Client: The target is a DUF2158 domain-containing protein from Flavobacteriales: MKTKEINIGDKIFHKSNSTIVWVVERITDDEVSCSTVIKETLEQKKETFTITSIEKCSEPTFYVSKRTNNNRY

The starting antibody Fv, numbered sequentially along each chain, is: VH: EVKLEESGAELVRPGASVTLSCAASGYNFASSRMHWVKQPPVGGLEWIGTLYIDSGETAYNQNFKGRATLTADKSSSTAYMELRSLTSEDSAVYYCTRASLLVSDDGSSWPLLYWGQGTSVTVSS VL: DIQMTQSPSSLSASLGGKVTITCQSSQDISKYIGWYQHKPGKGPRLLIHYASSLVPDIPSRFSGSGSGRDYSFSISNLEPEDTATYYCLQNYDRIRTFGAGTKLELK

A model of the two together, with the target as the first chain:
């Protein structure tokens, strides 16, 4: 994995479940406090993860191609 | 885009004080850590101190403890460094720099990722 | 405070070549070290963090390694714009400490 910068407001996921996207709200030396909204109920859920347990969500890549990874362009 | 814009050059007399400013934009200033670094005209870079802007907590290099004060104004997103009792040895370029959390496969750390352009301070009799 | 002994103090090298700079800390710093490039008239630039991790948008010809107390930084395929002073900085504790720096000149 390439080096990524983590900031408040960034989208992250826990390595054990990449299907839930969290937004970073606070960062300490060792932990990230984050939140998500449950789509079905619209309830906010909050969690705190160790920095080693999270990854930053990939930003969109723009390119012109007839054949690409998962993106159509 | 993260930007750190430092105040302009200072010409001051020995024994005086100076306050340098660092205006930040493009990130969450209030929950960040600001460092200050000295570049003397001869010799290498010297770390001065850190301000944890959220808590107001500070750490200082012993060479500057008691002479330097780091503060911030959250409403204007501006960090300040006051240096007191200036001597000619304080003539230098001073940088503000923001630590950022960087994460890679091997681990994470809080390096000094974003830097201002520097403020020149000249102390002359 | 943690002492950082950086060597050499200066280097001359040829375009396309390779150089290596070292830093030794006075105690184990567990890879909490960064490498910075500094050119006159500009703010320093972070190249390597956590001993060996390349910063985003930094060319891969910059590299770092080491553990414990002994750390190395290398530049391969030297280019004219690599003329600069290079510093290590430990961030193991709250009191940060720079190495003395290495001035690199290209011939």
């Amino acid at each position: 994995m390439k080096t990524k910068e983590i900031n408040i407001g960034d989208k992250i996921f826990h390595k054990s479940n990449s299907t839930i996207v969290w937004v970073v709200e606070r960062i300490t030396d060792d932990e990230v406090s984050c939140s998500t909204v449950i789509k079905e109920t619209l309830e906010q859920k909050k969690e705190t993860f160790t920095i080693t347990s999270i990854e930053k969500c990939s930003e969109p890549t723009f390119y012109v191609s007839k054949r690409t990874n998962n993106n159509r362009y | 885009e993260v930007k750190l814009e430092e105040s302009g050059a200072e010409l001051v007399r020995p024994g005086a004080s100076v306050t340098l400013s660092c205006a930040a934009s493009g990130y969450n200033f209030a929950s960040s850590r600001m460092h200050w670094v000295k570049q003397p005209p001869v010799g290498g870079l010297e770390w001065i101190g850190t301000l944890y802007i959220d808590s107001g907590e500070t750490a200082y290099n012993q060479n500057f403890k008691g002479r330097a004060t780091l503060t911030a104004d959250k409403s204007s997103s501006t960090a300040y460094m006051e240096l007191r009792s200036l001597t000619s040895e304080d003539s230098a370029v001073y940088y503000c720099t923001r630590a950022s959390l960087l994460v890679s496969d091997d681990g994470s750390s809080w390096p000094l990722l974003y830097w201002g352009q520097g403020t020149s301070v000249t102390v002359s009799s | 405070d943690i002492q950082m002994t950086q060597s050499p103090s200066s280097l001359s090298a040829s375009l396309g070549g390779k150089v290596t700079i070292t830093c030794q800390s006075s105690q184990d710093i567990s890879k909490y070290i960064g490498w910075y490039q500094h050119k006159p008239g500009k703010g320093p630039r972070l190249l390597i963090h956590y001993a060996s991790s390349l910063v985003p948008d930094i060319p891969s010809r910059f590299s770092g390694s080491g553990s414990g107390r002994d750390y190395s930084f290398s530049i391969s395929n030297l280019e004219p714009e690599d003329t600069a002073t290079y510093y290590c900085l430990q961030n193991y504790d709250r009191i940060r400490t720079f190495g003395a720096g290495t001035k690199l000149e290209l011939k």

Consultant: All structures and outcomes here are computed predictions of binding, not measurements.

Client: Would heavy Asp54 to Asn, Ser100 to Gly and Leu101 to Ala, with light Leu54 to Asp, be expected to raise or lower binding?

Consultant: Lower it, most likely, so the starting design remains the current lead. Originally, heavy Asp54 forms a salt bridge with target Arg26, Ser100 hydrogen-bonds to target Glu5, and Leu101 rests against target Ile6 and Ile51. Light Leu54 has a backbone hydrogen bond to target Thr3. The variant has no reliable pose, and no mutation can be singled out.

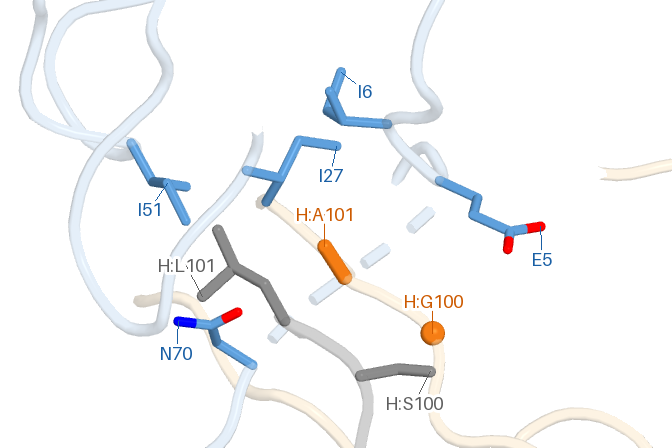
Heavy Leu101 to Ala and Ser100 to Gly near target Glu5, Ile6 and Ile51, with old side chains gray, new ones orange and target residues blue. Throughout, dashed lines are the polar contacts of just the one model drawn; only those that persist from model to model count as bonds in the text.

Client: Is the antibody a worse binder after heavy Ser108 to Tyr?

Consultant: No, it is predicted to bind far better, and becomes the current lead. In the CDR-H3 loop, serine only grazes target Ile51. Tyrosine lies against target Ile51 and Thr52 and hydrogen-bonds to Asp30. Its ring and hydroxyl plausibly suit a patch with nonpolar surface beside an acid.

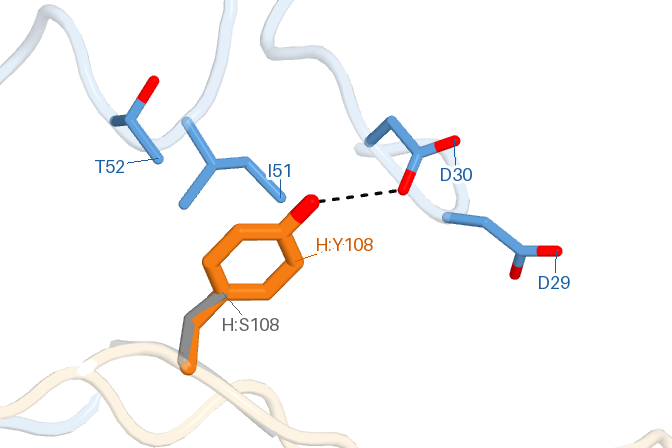
Heavy Ser108 to Tyr beside target Asp30, Ile51 and Thr52.

Client: Would heavy Asn28 to Ile, Arg33 to His, Leu102 to Trp and Asp106 to Val make a stronger or weaker candidate?

Consultant: Weaker, by prediction, so none is kept. Ile28 and Val106 preserve contact with target Ile8 and Met1, respectively, and Trp102 adds target Lys4 to Thr3 and Glu5. But His33 only hydrogen-bonds to target Asp29, where arginine forms a salt bridge. Hydrogen bonds from heavy Tyr108 and light Leu54 also disappear. These losses may outweigh the added packing, which includes heavy Tyr52 against target Asp29.

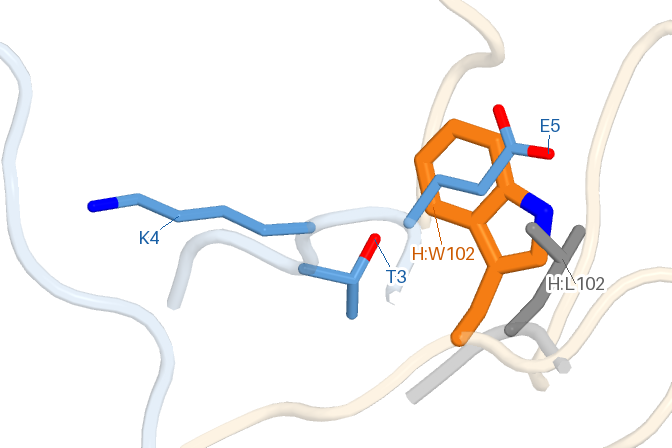
Heavy Leu102 to Trp beside target Thr3, Lys4 and Glu5.

Client: I'm tempted to drop heavy Asp54 to Glu from the panel. Would I miss a better binder?

Consultant: No, predicted binding is about the same, and the current lead stands. In that design, this CDR-H2 aspartate hardly reaches target Arg26. The longer glutamate makes a salt bridge, which apparently adds little.

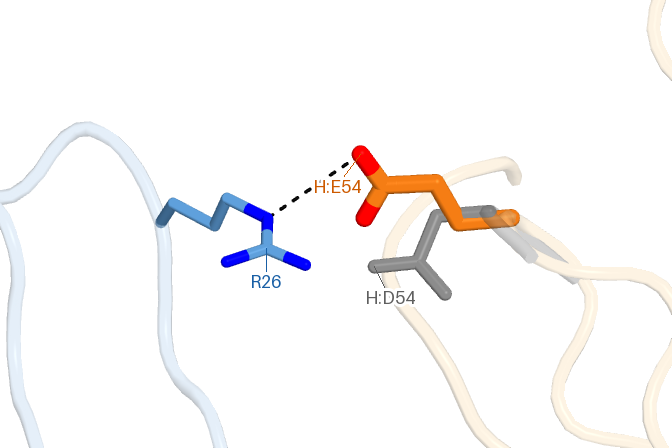
Heavy Asp54 to Glu beside target Arg26.

Client: Does combining heavy Ser31 to Asp, Asp106 to Arg, Tyr108 to Ser and Trp110 to Tyr lose or gain affinity?

Consultant: It loses a great deal of predicted affinity and is set aside, with no dependable pose. In the current lead, Ser31 brushes target Ile8 and Asp106 touches Met1. Trp110 covers target Ile27 and Asp29 and hydrogen-bonds to the Asp29 backbone. Undoing Tyr108 probably hurts, but the starting design docks with serine there, so the other mutations likely contribute.

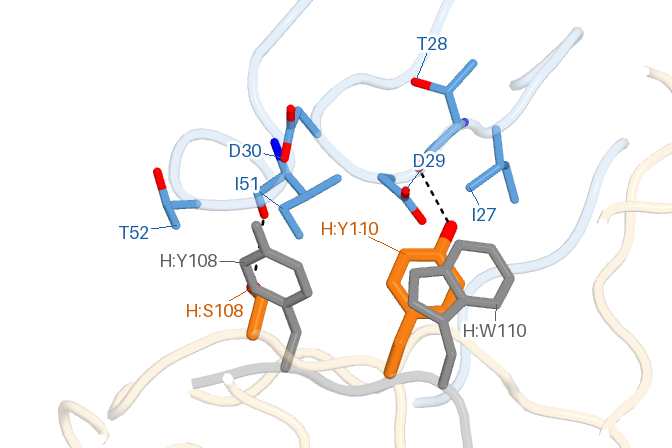
Heavy Tyr108 to Ser and Trp110 to Tyr near target Ile27, Asp29, Asp30 and Ile51.

Client: Does heavy Arg33 to Asp give the target a stronger partner than the current lead?

Consultant: No, a much weaker one is predicted, so arginine stays. From CDR-H1, it forms a salt bridge with target Asp29 and a hydrogen bond to the Thr28 backbone. Aspartate makes no lasting contact, presumably being too short and repelled by Asp29. Heavy Arg98 also loses its salt bridge to target Glu5 and its hydrogen bond to Asn7, so the disruption spreads.

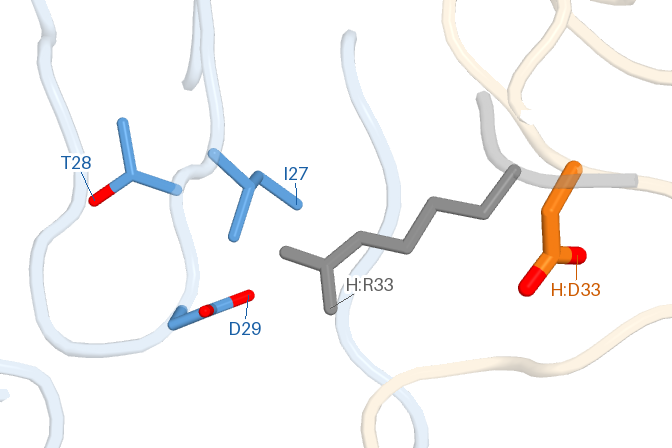
Heavy Arg33 to Asp near target Thr28 and Asp29.

Client: Would heavy Asn28 to Pro, Tyr108 to Pro and Trp110 to Tyr, with light Ser30 to Gly, raise or lower binding?

Consultant: Lower it sharply, the prediction suggests, so the current lead holds. There, heavy Asn28 touches target Ile8, while light Ser30 has no consistent contact. The variant cannot be placed with confidence. Replacing both aromatics may remove the grip on target Ile27, Asp29, Asp30 and Ile51, though the prolines could also distort their loops.

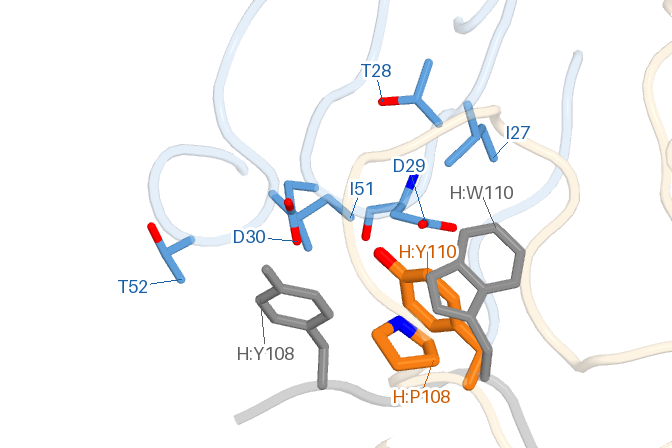
Heavy Tyr108 to Pro and Trp110 to Tyr, overlaid on the earlier pose near target Ile27, Asp29, Asp30 and Ile51.

Client: Is it a worse binder after heavy Asp105 to Asn?

Consultant: No, its modelled binding is about the same, and the mutation is not adopted. Both side chains touch target Met1, and asparagine adds a hydrogen bond to its backbone. Chain ends are often mobile, which might make that bond worth little.

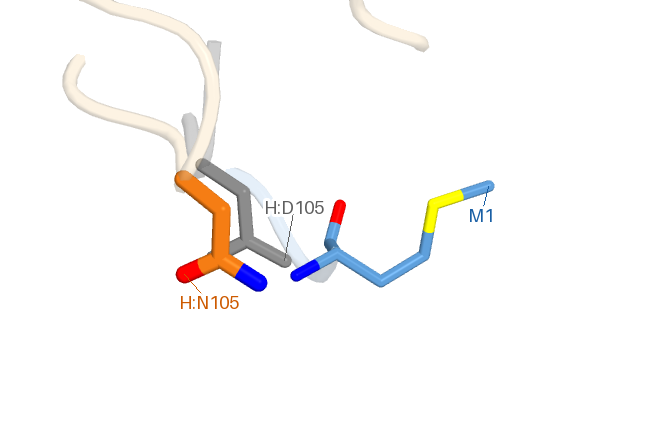
Heavy Asp105 to Asn beside target Met1.

Client: Would the heavy Ser100 to Asn variant be a stronger or weaker candidate?

Consultant: Far weaker, the prediction says, so serine stays. It sits against target Glu5 and hydrogen-bonds to it, whereas asparagine leaves no trustworthy pose. The site may need a small hydroxyl group: asparagine is bulkier, and the glycine in the first step has no hydroxyl.

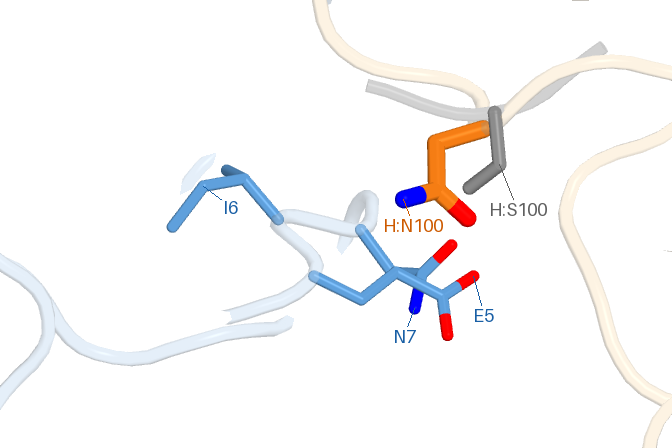
Heavy Ser100 to Asn, overlaid on the earlier pose near target Glu5, Ile6 and Asn7.

Client: Would I miss a better binder by skipping heavy Ser31 to Ile, Leu101 to Pro, Asp106 to Glu and Leu113 to Ile?

Consultant: No, drop that set; predicted binding falls steeply, without a convincing pose. In the current lead, Ser31 and Asp106 lie by target Ile8 and Met1, and Leu113 meets target Glu5. Leu101 pairs backbone to backbone with target Ile6. Proline has no amide hydrogen and restricts the backbone, making it a plausible but unproven cause.

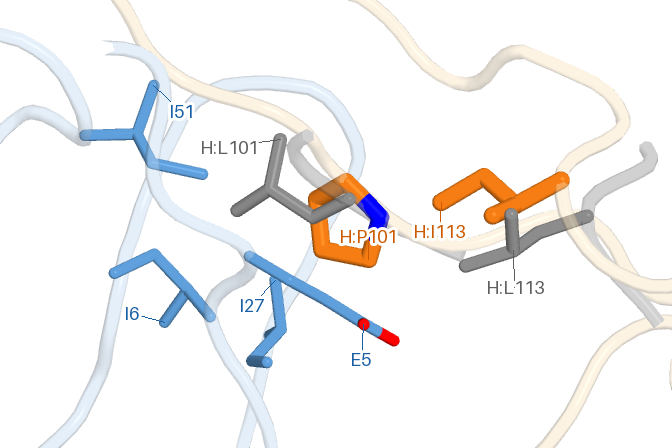
Heavy Leu101 to Pro and Leu113 to Ile near target Glu5, Ile6 and Ile51.

Client: Does heavy Leu102 to Lys lose or gain affinity?

Consultant: It loses heavily in predicted affinity, so leucine remains. Leucine nestles against target Thr3 and Glu5. Lysine might seem a match for that glutamate, yet no reliable complex emerges. Perhaps this spot needs nonpolar packing and accommodates a charge poorly.

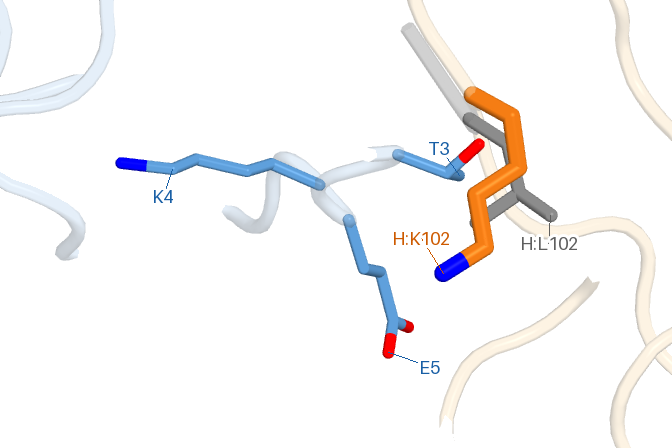
Heavy Leu102 to Lys, overlaid on the earlier pose near target Thr3, Lys4 and Glu5.

Client: Do heavy Asp54 to Tyr, Ser100 to Gln, Leu101 to Ile and Tyr114 to Asn make a stronger partner?

Consultant: No, a far weaker one in the prediction, with an uncertain pose, so none carries forward. Asp54 only skims target Arg26, but Ser100 and Tyr114 both hydrogen-bond to target Glu5, and Leu101 fits against Ile6 and Ile51. Enlarging Ser100 could be enough, as with asparagine, so this says little about the other mutations.

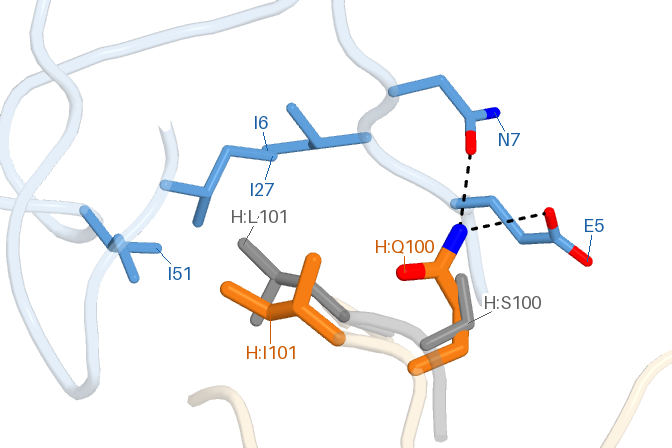
Heavy Leu101 to Ile and Ser100 to Gln near target Glu5, Ile6 and Ile51.

Client: Would heavy Ser100 to Arg, Val103 to Leu, Trp110 to His and Tyr114 to Val raise or lower binding?

Consultant: Lower it greatly, as modelled, leaving the current lead in place. There, Val103 pairs with the backbone of target Lys4 and touches Ile6. The variant has no credible pose. It replaces hydrogen-bond partners of target Glu5 and shrinks the ring over target Ile27 and Asp29, so several causes are possible.

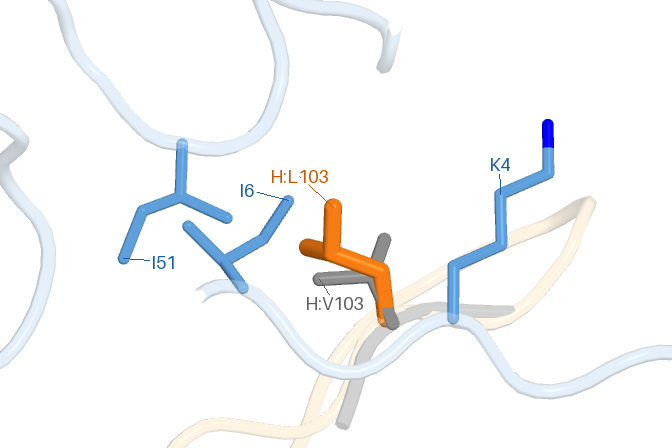
Heavy Val103 to Leu near target Lys4, Ile6 and Ile51.

Client: Is it a worse binder after heavy Asp105 to Glu and Asp106 to Glu?

Consultant: No, it is predicted to bind better, and this pair joins Tyr108 in the current lead. Both aspartates touch target Met1. Afterward, Glu105 just grazes target Lys2, and Glu106 has no persistent contact. The contacts do not explain the gain.

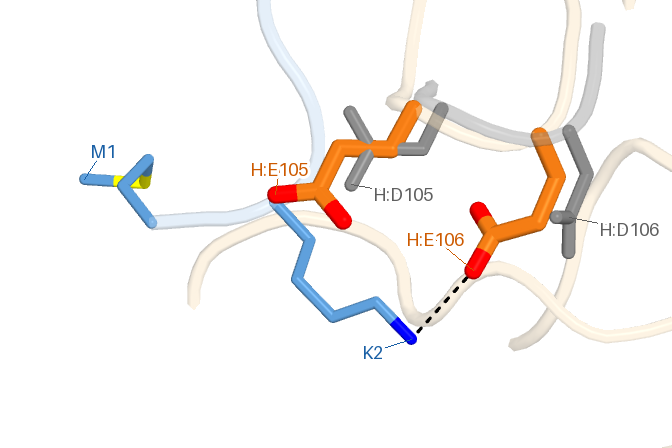
Heavy Asp105 to Glu and Asp106 to Glu near target Met1 and Lys2.

Client: Would heavy Leu102 to Glu be a stronger or weaker candidate?

Consultant: Much weaker, by prediction, so it is left out. Leucine's fit against target Thr3 and Glu5 gives way to an unresolved pose. Repulsion from Glu5 may contribute, but lysine also fares badly, suggesting that losing the hydrophobic side chain is the shared problem.

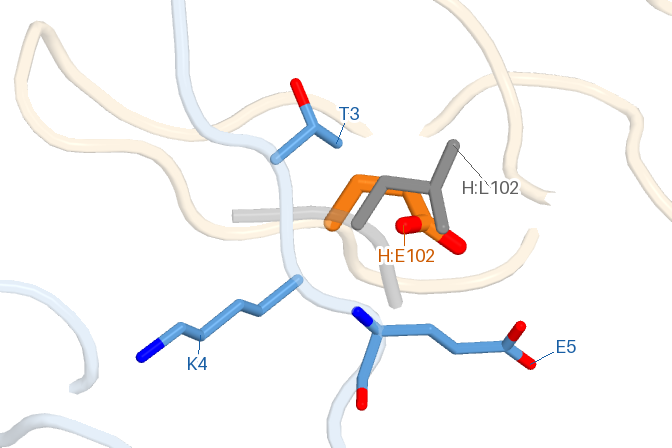
Heavy Leu102 to Glu near target Thr3, Lys4 and Glu5.

Client: Would I miss a better binder by dropping heavy Asp54 to Glu with light Tyr92 to Lys, Arg94 to Lys and Ile95 to Val?

Consultant: Yes, keep them; predicted binding improves, making this the current lead. Heavy Asp54 has a salt bridge to target Arg26 in the preceding lead, while Glu54 scarcely reaches it. In CDR-L3, light Arg94 brushes target Asp29 beforehand, and none of the new residues makes steady contact. The contacts leave this gain unexplained. Glu54 alone is neutral in an earlier design, so the light mutations may matter, individually or in combination.

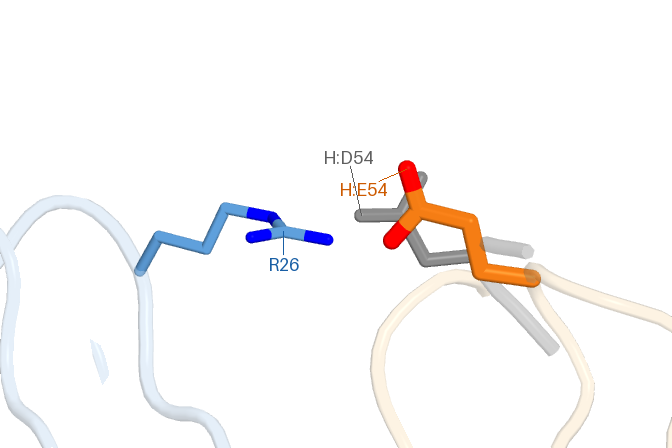
Heavy Asp54 to Glu beside target Arg26.

Client: Which design is best overall?

Consultant: That one, carrying heavy Glu54, Glu105, Glu106 and Tyr108 with light Lys92, Lys94 and Val95. It is predicted to bind far better than the start, with moderate confidence in its interface. Its sequence is: VH: EVKLEESGAELVRPGASVTLSCAASGYNFASSRMHWVKQPPVGGLEWIGTLYIESGETAYNQNFKGRATLTADKSSSTAYMELRSLTSEDSAVYYCTRASLLVSEEGYSWPLLYWGQGTSVTVSS VL: DIQMTQSPSSLSASLGGKVTITCQSSQDISKYIGWYQHKPGKGPRLLIHYASSLVPDIPSRFSGSGSGRDYSFSISNLEPEDTATYYCLQNKDKVRTFGAGTKLELK

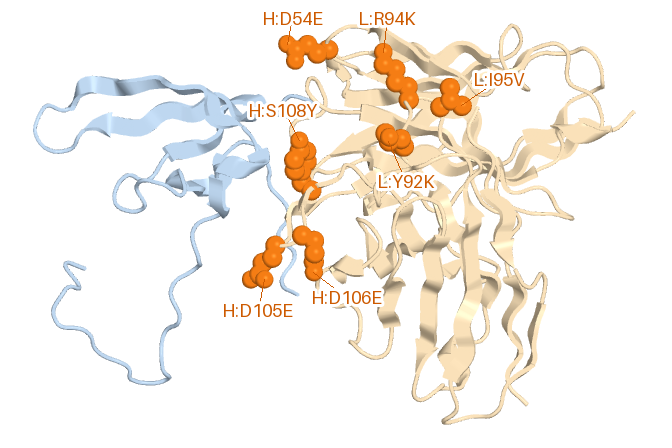
The final complex, with the target pale blue, the binder pale orange and side chains that differ from the start as orange spheres.

Client: What does this target want from a binder?

Consultant: The predictions favor a CDR-H3 that pairs with the target backbone at Lys4 and Ile6, through heavy Val103 and Leu101, with hydrophobic side chains at heavy 101 and 102. Target Glu5 is held by the small hydroxyl of heavy Ser100, along with Arg98 and Tyr114. Light His49, Leu54 and Pro56 cradle target Thr3.

They also favor arginine at heavy 33 facing target Asp29, and tyrosine at heavy 108 spanning target Asp30, Ile51 and Thr52, the clearest single gain. Heavy Trp110 over target Ile27 and Asp29 looks worth preserving, though it never changes alone.

They argue against an acid at heavy 33, either charge at 102 and extra bulk at 100. Added bonds to target Met1 or Arg26 bring no evident predicted benefit on their own.